# A minibinder against inosine-5-monophosphate dehydrogenase

A helical phenylalanine offers its ring to a binder at one side of this site on inosine-5-monophosphate dehydrogenase from Rhodocyclales. Nearby, another helical stretch presents leucines, an isoleucine and a further phenylalanine among charged residues.

Target sequence, possibly a single domain of the protein: MPKRTLRQVVTGQTLVSALPDTTVRAAAVAMANQSVGAILVVNESGRLIGLFTERDALNRVVARGLDPNQTQLATVMTDKLQTAPPDKTLGYALHLMFEGGFRHVPVVEDGRPVGMVSARNALGLEILQFEKELKERDHIAEIL

Starting binder, 63 residues: MSKKELRKKRRSFHKRMARAIINGEDFSWYDEDEEDEDEDEDEDEEILDMADFLYSITMDYLQ

Predicted structure:
């Protein structure tokens, strides 16, 4: 599991991205429509310049009383990003998340995003398998 | 399996995952019996902190 490359993990993803002059409202709609917790901010040439998350929406927009219809991503996004190249492993990305206290790592090749890993999808199948096996062992006691 | 045994297995799982991530150790999916002396006193604090981080992700995922 932690040895899979980030390219393997992100292959087939639909990237959710926006330009920096996109409003917070429009970004939140895109995030909701795609069921993602973060949106990539790219410039017009497609290079990654920022990240905007649900946490950012809460902390930097709602909690500050900013109007999401008037606030552009450029003013509230994270622009000093921790990213990973696609030949790094899933474990590498999880380590970055642990060290930095964040939940999303863009996967970037030549300045362009090729995917994004969340803590949720990085661990999802392993967590499900572990919890399933734990329930199977406990299940014997429950059916008596 | 007792509730105490279940807590030990969950703790062991997250510690094994943390060791795989931080130290590059192979992750063993199969449970192995653990000795009581395999408790936290000798474990690297970074491993224990990572295990707690992974536990928080597990709880958020299962939600």
């Amino acid at each position: 599991m932690p040895k899979r490359t980030l390219r393997q993990v992100v292959t087939g993803q639909t990237l959710v991205s926006a330009l920096p002059d996109t409003t917070v409202r429009a970004a939140a709609v895109a995030m909701a429509n795609q069921s993602v917790g973060a949106i990539l901010v790219v410039n017009e040439s497609g290079r990654l310049i920022g990240l905007f998350t649900e946490r950012d929406a809460l902390n930097r927009v709602v909690a500050r009383g900013l109007d999401p219809n008037q606030t552009q991503l450029a003013t509230v996004m994270t622009d000093k990003l921790q990213t990973a190249p696609p030949d790094k492993t899933l474990g590498y990305a999880l380590h970055l998340m642990f060290e930095g206290g964040f939940r999303h790592v863009p996967v970037v090749e030549d300045g362009r995003p090729v995917g994004m890993v969340s803590a949720r999808n990085a661990l999802g199948l392993e967590i499900l398998q572990f919890e399933k096996e734990l329930k199977e062992r406990d299940h014997i006691a429950e059916i008596l | 399996m007792s509730k105490k045994e279940l807590r030990k297995k969950r703790r062991s799982f997250h510690k094994r995952m943390a060791r795989a991530i931080i130290n590059g150790e192979d992750f063993s999916w199969y449970d192995e019996d653990e000795e009581d002396e395999d408790e936290d006193e000798d474990e690297d604090e970074e491993i224990l902190d990572m295990a707690d981080f992974l536990y928080s992700i597990t709880m958020d995922y299962l939600q």

The binder meets the site with helix 1, helix 3 and the loop that follows helix 1. Helix 3 runs from that first phenylalanine, target F98, to target L123 and I127, while helix 1 and the loop both touch target F130. Each mutant is built on the running best and compared with it. All structures and changes in binding come from computation, not experiment.

## The amino terminus and the ends of helix 3

The first mutant carries M1->A, at a binder residue that only grazes target D138. Predicted binding is unchanged, and the starting design stays. The alanine brushes target A141 just as lightly, suggesting that this terminus contributes little.

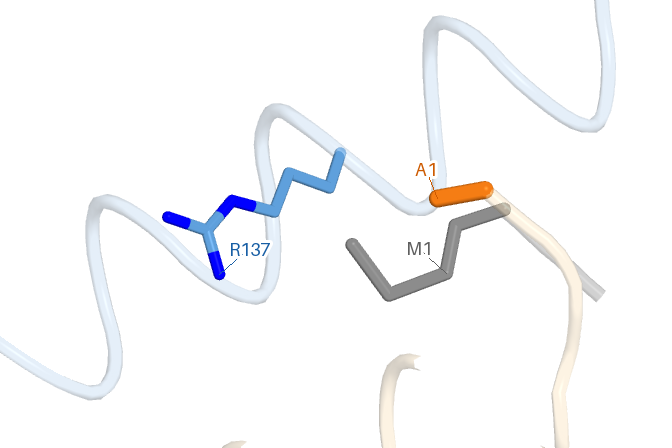
Binder M1->A is shown near target R137, with the old side chain gray, the new one orange and the target blue. Here and below, any dashes link polar atoms that lie close in one sampled model; the description keeps to bonds found in a majority of the models.

Next, E46->D and L62->V shorten side chains at opposite ends of helix 3. Binder E46 hydrogen-bonds to target H95 near the like-charged E99, and binder L62 rests on target I127 and E131. The pair is computed to be unfavorable. No reliable bound structure emerges, but shorter side chains may fail to reach their partners.

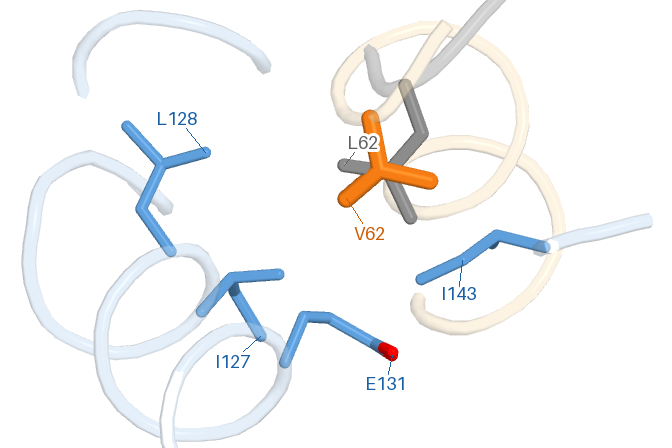
Binder L62->V appears with target I127, L128, E131 and I143.

At the same positions, E46->I removes the acid beside target H95 and E99, while L62->Q puts an amide by target I127. Predicted binding is reduced, and the binder's placement is uncertain. Any relief of charge repulsion may be outweighed by losing a hydrogen bond or a nonpolar contact.

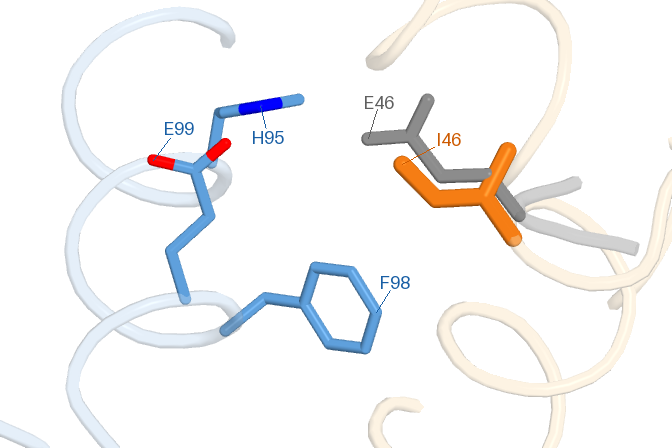
Binder E46->I is drawn beside target H95, F98 and E99.

E46->W again replaces the partner of target H95, this time with Y61->E, at a tyrosine lying across target R120, G124, I127 and L128. Predicted binding is greatly reduced. The complex cannot be modelled with confidence, although trading a broad ring for a charge over partly nonpolar surface is a plausible cost.

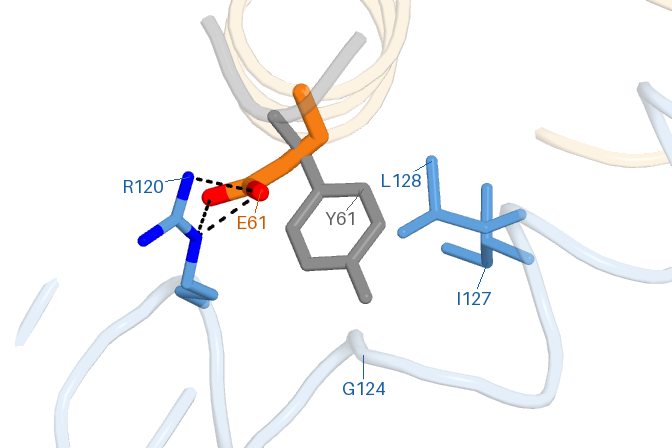
Target R120, G124, I127 and L128 accompany binder Y61->E.

## The loop and the polar rim

W29->Y alters a loop residue resting on target Q129, F130 and E133, and D60->E lengthens an acid that scarcely reaches target R120. Predicted binding is improved, and this mutant becomes the running best. Binder Y29 stays against target F130 and hydrogen-bonds to target E126, while binder E60 forms a salt bridge with target R103. Binder Y61 loses contact with target I127. The new hydroxyl and the longer acid both find polar partners, so either could account for the gain.

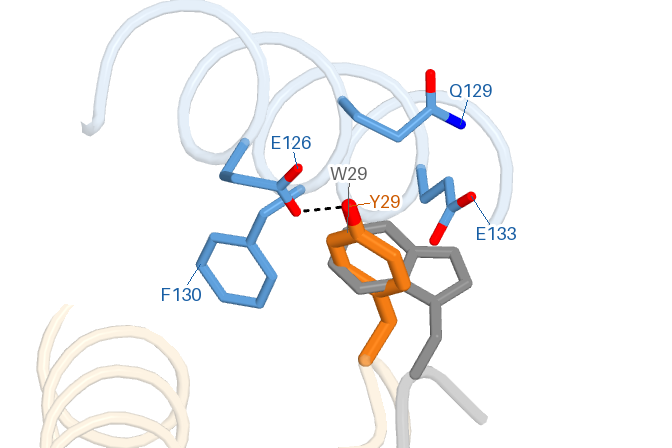
Binder W29->Y is shown with target E126, Q129, F130 and E133.

## The nonpolar faces of helices 1 and 3

I21->A trims a helix 1 residue nestled against target G91, L94 and H95. The mutation is computed to be unfavorable. Alanine reaches only target G91, and a new contact between binder M50 and target L94 apparently does not repay the lost packing.

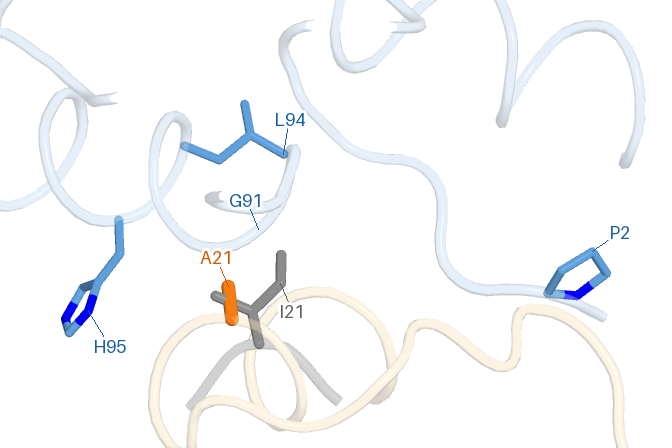
Binder I21->A appears beside target P2, G91, L94 and H95.

T58->M enlarges a neighbor of target I127, while Y61->V removes the ring covering target R120, G124 and L128. Predicted binding is sharply reduced, with no dependable structure to inspect. Valine covers less surface and suits helices poorly, and methionine may crowd its neighbors.

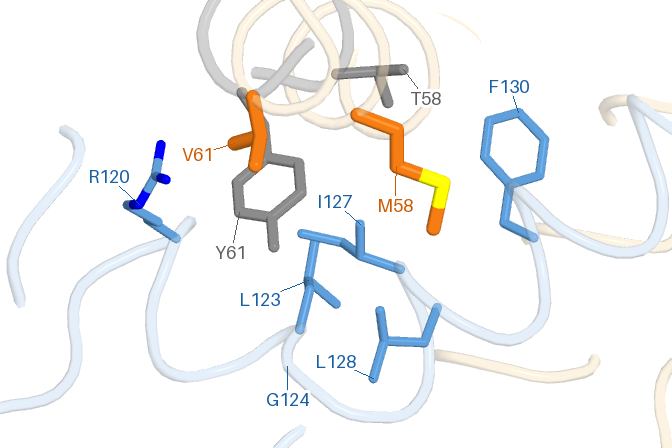
Binder Y61->V and T58->M are drawn with target R120, L123, G124, I127, L128 and F130.

I21->M changes the side chain against target G91, L94 and H95. It comes with E46->L, at an acid that now leans on target F98 near E99. Together they are computed to be strongly unfavorable. The geometry is unresolved, though flexible methionine may substitute poorly for compact, branched isoleucine.

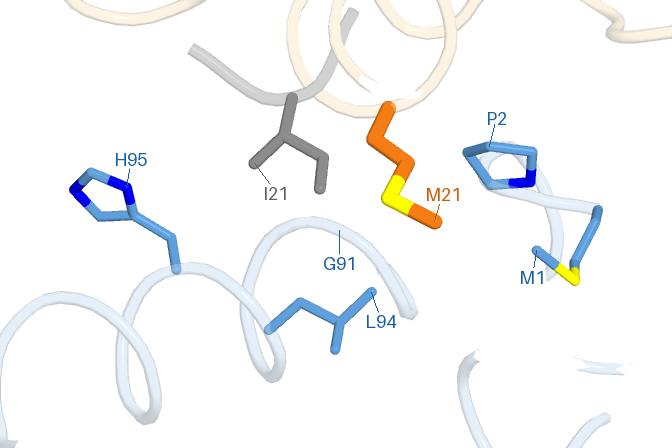
Target M1, P2, G91, L94 and H95 are shown around binder I21->M.

K9->L replaces a lysine touching target L134, and I57->K replaces an isoleucine on target A119 and L123. Predicted binding is reduced. No trustworthy arrangement is found, but bringing a charge onto that nonpolar patch, close to target arginines, is a likely penalty.

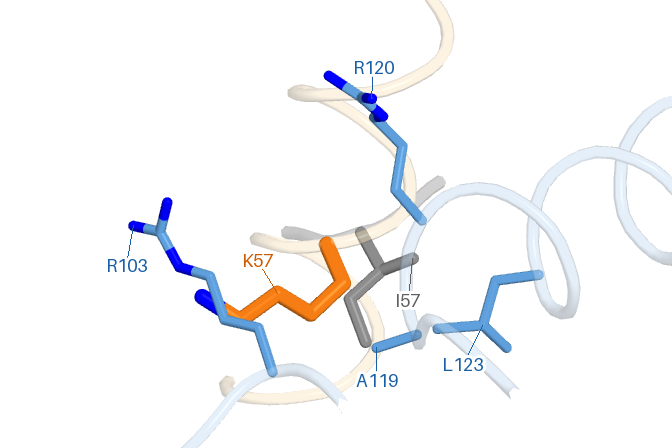
Binder I57->K appears with target R103, A119, R120 and L123.

L54->F places a ring midway along helix 3, where leucine touches target L123. The mutation is computed to be favorable and joins the running best. Binder F54 spans target L94 and L123, probably filling nonpolar space that leucine leaves open. Elsewhere, binder K9, F13 and Y29 gain contacts with target F130, E126 and E133, respectively.

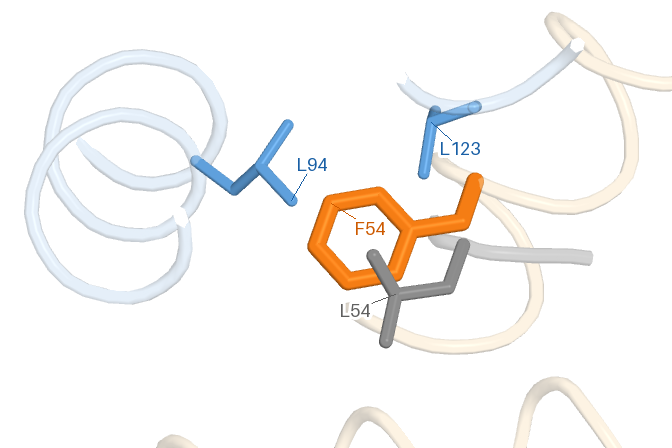
Binder L54->F is shown with target L94 and L123.

## Helix 3 and the loop, around target F98

A51->G removes a methyl group from a binder residue with no lasting target contact. Predicted binding is greatly reduced, and the bound position becomes uncertain. Contacts do not explain this result; glycine's backbone flexibility may destabilize helix 3.

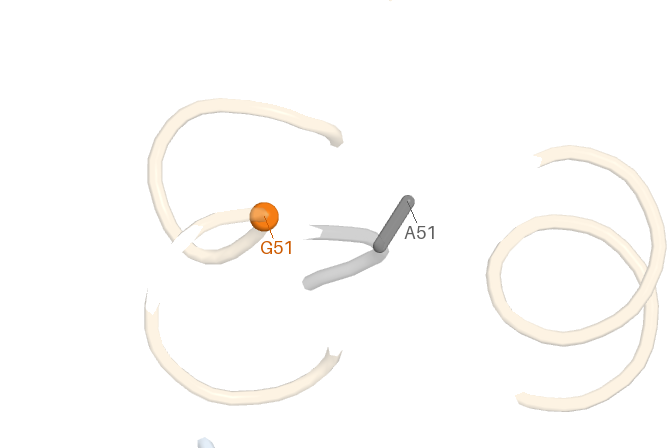
Binder A51->G is laid onto the earlier design's pose, with no target residue near enough to draw.

F27->Y adds a hydroxyl to a loop ring on target P2, and M50->L branches a side chain lying against target H95 and F98. This mutant is computed to be highly unfavorable. Without a credible model of the complex, a poorly accommodated hydroxyl and leucine's shorter reach both remain possible causes.

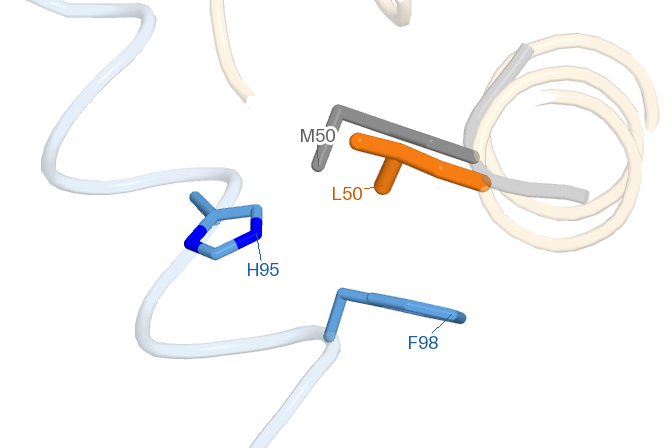
Binder M50->L is drawn beside target H95 and F98.

D49->E extends an acid on target F98, while T58->G removes the side chain meeting target I127. Predicted binding is essentially unchanged, and neither mutation is kept. Binder E49 still touches target F98, whereas G58 only skims target L123, G124 and I127. Binder H14 and Y61 gain target I127 and N121, respectively, and binder I21 loses target L94. These shifts may roughly cancel.

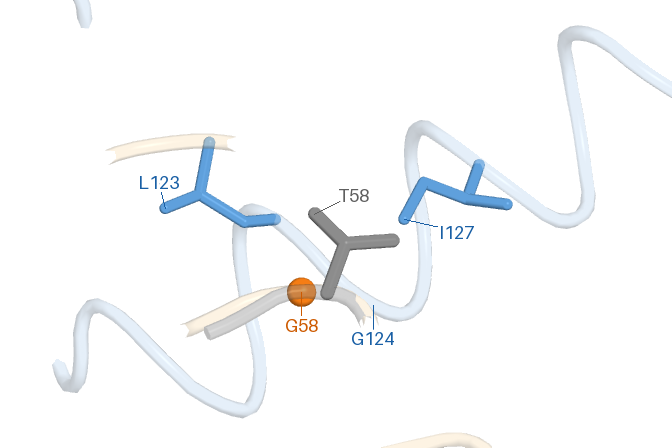
Target L123, G124 and I127 appear with binder T58->G.

D26->S replaces a loop acid salt-bridged to target K3, and F53->L replaces a ring set against target M97 and F98. A large reduction in predicted binding follows. The binder cannot be placed reliably, and the loss of either the charge pair or the aromatic packing could be responsible.

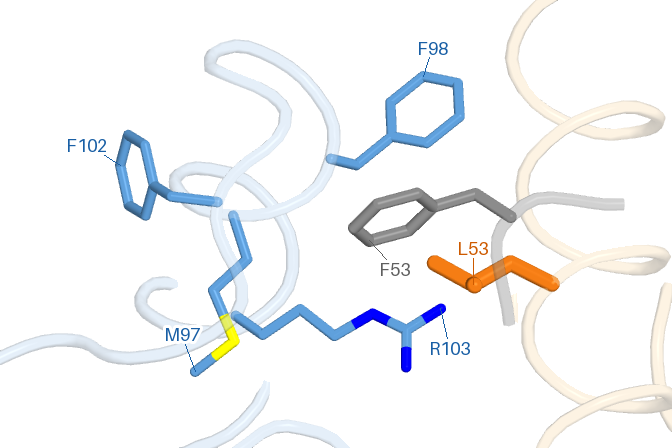
Binder F53->L is shown with target M97, F98, F102 and R103.

## Aromatic side chains across the interface

I21->F brings a ring to the spot beside target G91, L94 and H95, while Y61->R takes one away from target R120, G124 and L128. The combination is computed to be strongly unfavorable. Its structure is in doubt, but phenylalanine may be too bulky here, and arginine may be repelled by target R120.

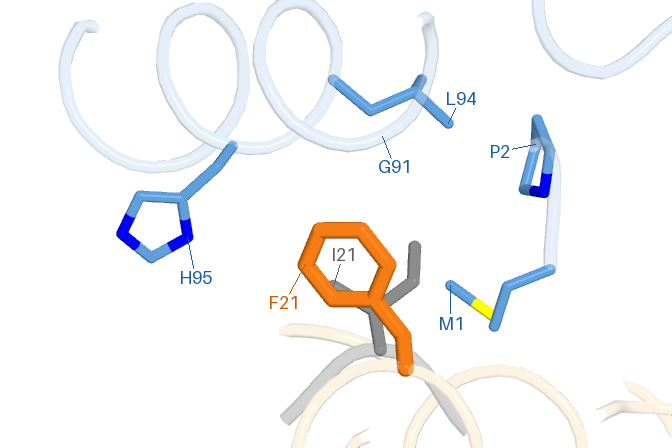
Binder I21->F is drawn with target M1, P2, G91, L94 and H95.

Y29->W restores the original loop residue where tyrosine hydrogen-bonds to target E126 and touches Q129, F130 and E133. Alongside it, F53->H changes the ring on target M97 and F98. Predicted binding is greatly reduced, and no convincing complex results. Tryptophan lacks the hydroxyl, but the starting design accommodates it, which casts some suspicion on the smaller, more polar histidine.

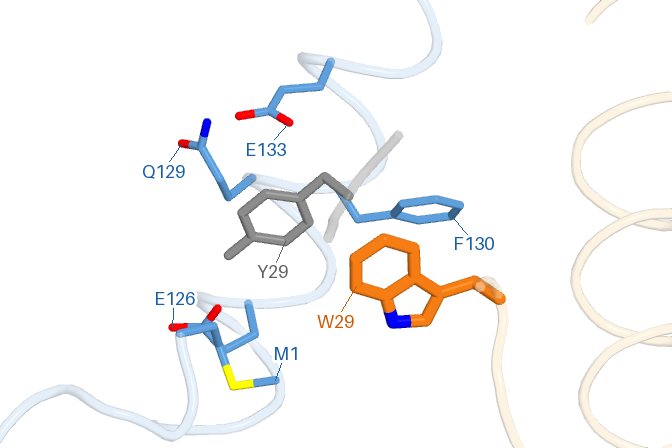
Binder Y29->W is laid onto the earlier design's pose beside target M1, E126, Q129, F130 and E133.

H14->F and T58->S alter neighbors of target I127, which the histidine grazes and the threonine rests against. Predicted binding is improved, and both mutations enter the running best. Binder F14 now presses on target I127, S58 meets target L123 and I127, and binder Y61 gains target N121. A nonpolar ring probably suits isoleucine better, and serine may let the helix settle closer, but their contributions cannot be separated.

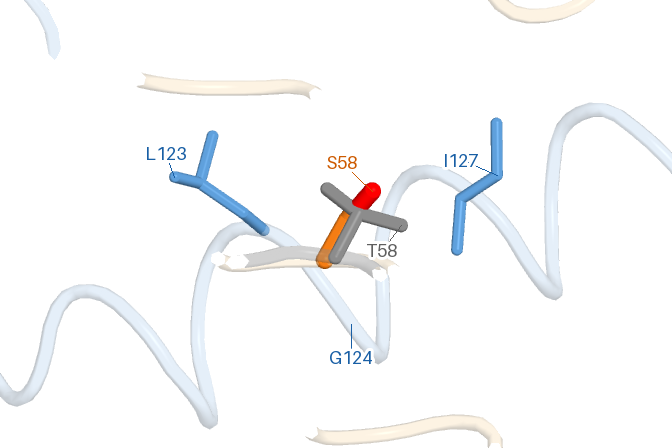
Binder T58->S appears beside target L123, G124 and I127.

F54->W enlarges the ring spanning target L94 and L123. Predicted binding is reduced. Tryptophan keeps both partners, and binder M17 and I21 gain target P2, but binder S58 loses target I127. The extra bulk may shift the binder away from its closest fit.

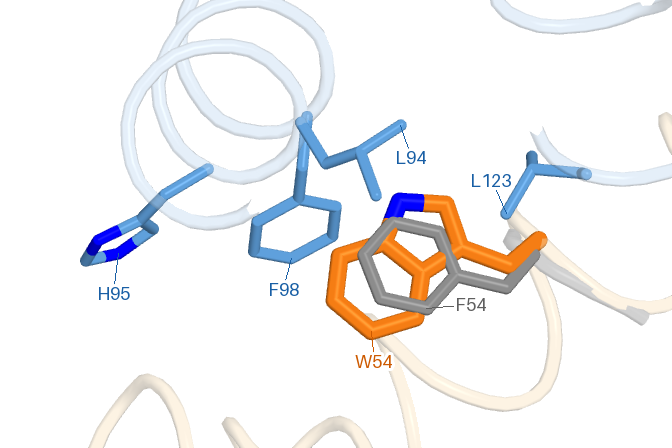
Binder F54->W is shown with target L94, H95, F98 and L123.

## The loop edge near target R137

D31->E lengthens a loop acid that pairs with target R137 in the starting design but has no steady partner in the running best. Predicted binding is unchanged, so the mutation is not retained. Glutamate also finds no lasting contact and probably remains in solvent.

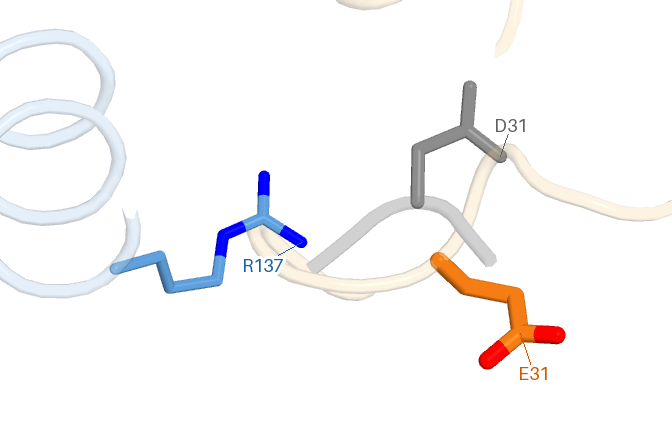
Binder D31->E is drawn near target R137.

## The whole interface

The overall best design carries H14->F, W29->Y, L54->F, T58->S and D60->E. Its predicted binding is greatly improved over the start, and its interface is modelled with confidence.

Final sequence: MSKKELRKKRRSFFKRMARAIINGEDFSYYDEDEEDEDEDEDEDEEILDMADFFYSISMEYLQ

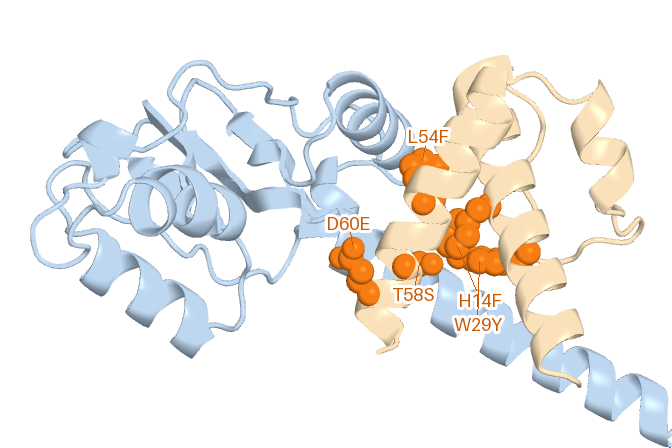
The final complex shows the target in pale blue and the binder in pale orange, with side chains that differ from the start as orange spheres.

The predictions favor a closely fitted nonpolar face on helix 3. The clearest preference is at binder position 54, where phenylalanine bridges target L94 and L123 and outperforms both leucine and tryptophan. Around it, binder M50 and F53 cover target F98, binder I57 lies on target A119 and L123, and binder Y61 and L62 extend the face to target L128. On helix 1, isoleucine is favored over alanine at position 21, against target G91 and H95, while binder F13 and F14 cover target I127.

At the rim, the predictions favor polar groups that reach a partner: binder Y29 for target E126 and binder E60 for target R103. These are supported only as a pair, as are binder F14 and the small S58. The mutations at binder positions 1 and 31 make little computed difference.

The predictions argue against glycine at binder position 51, even though it sits at a site without steady target contact. They also disfavor mutants that replace the rings at binder positions 53 and 61, put lysine at 57, put methionine or phenylalanine at 21, or replace E46, M50 or L62. Each of those cautions rests on paired mutations, so the cost of any one of them remains uncertain.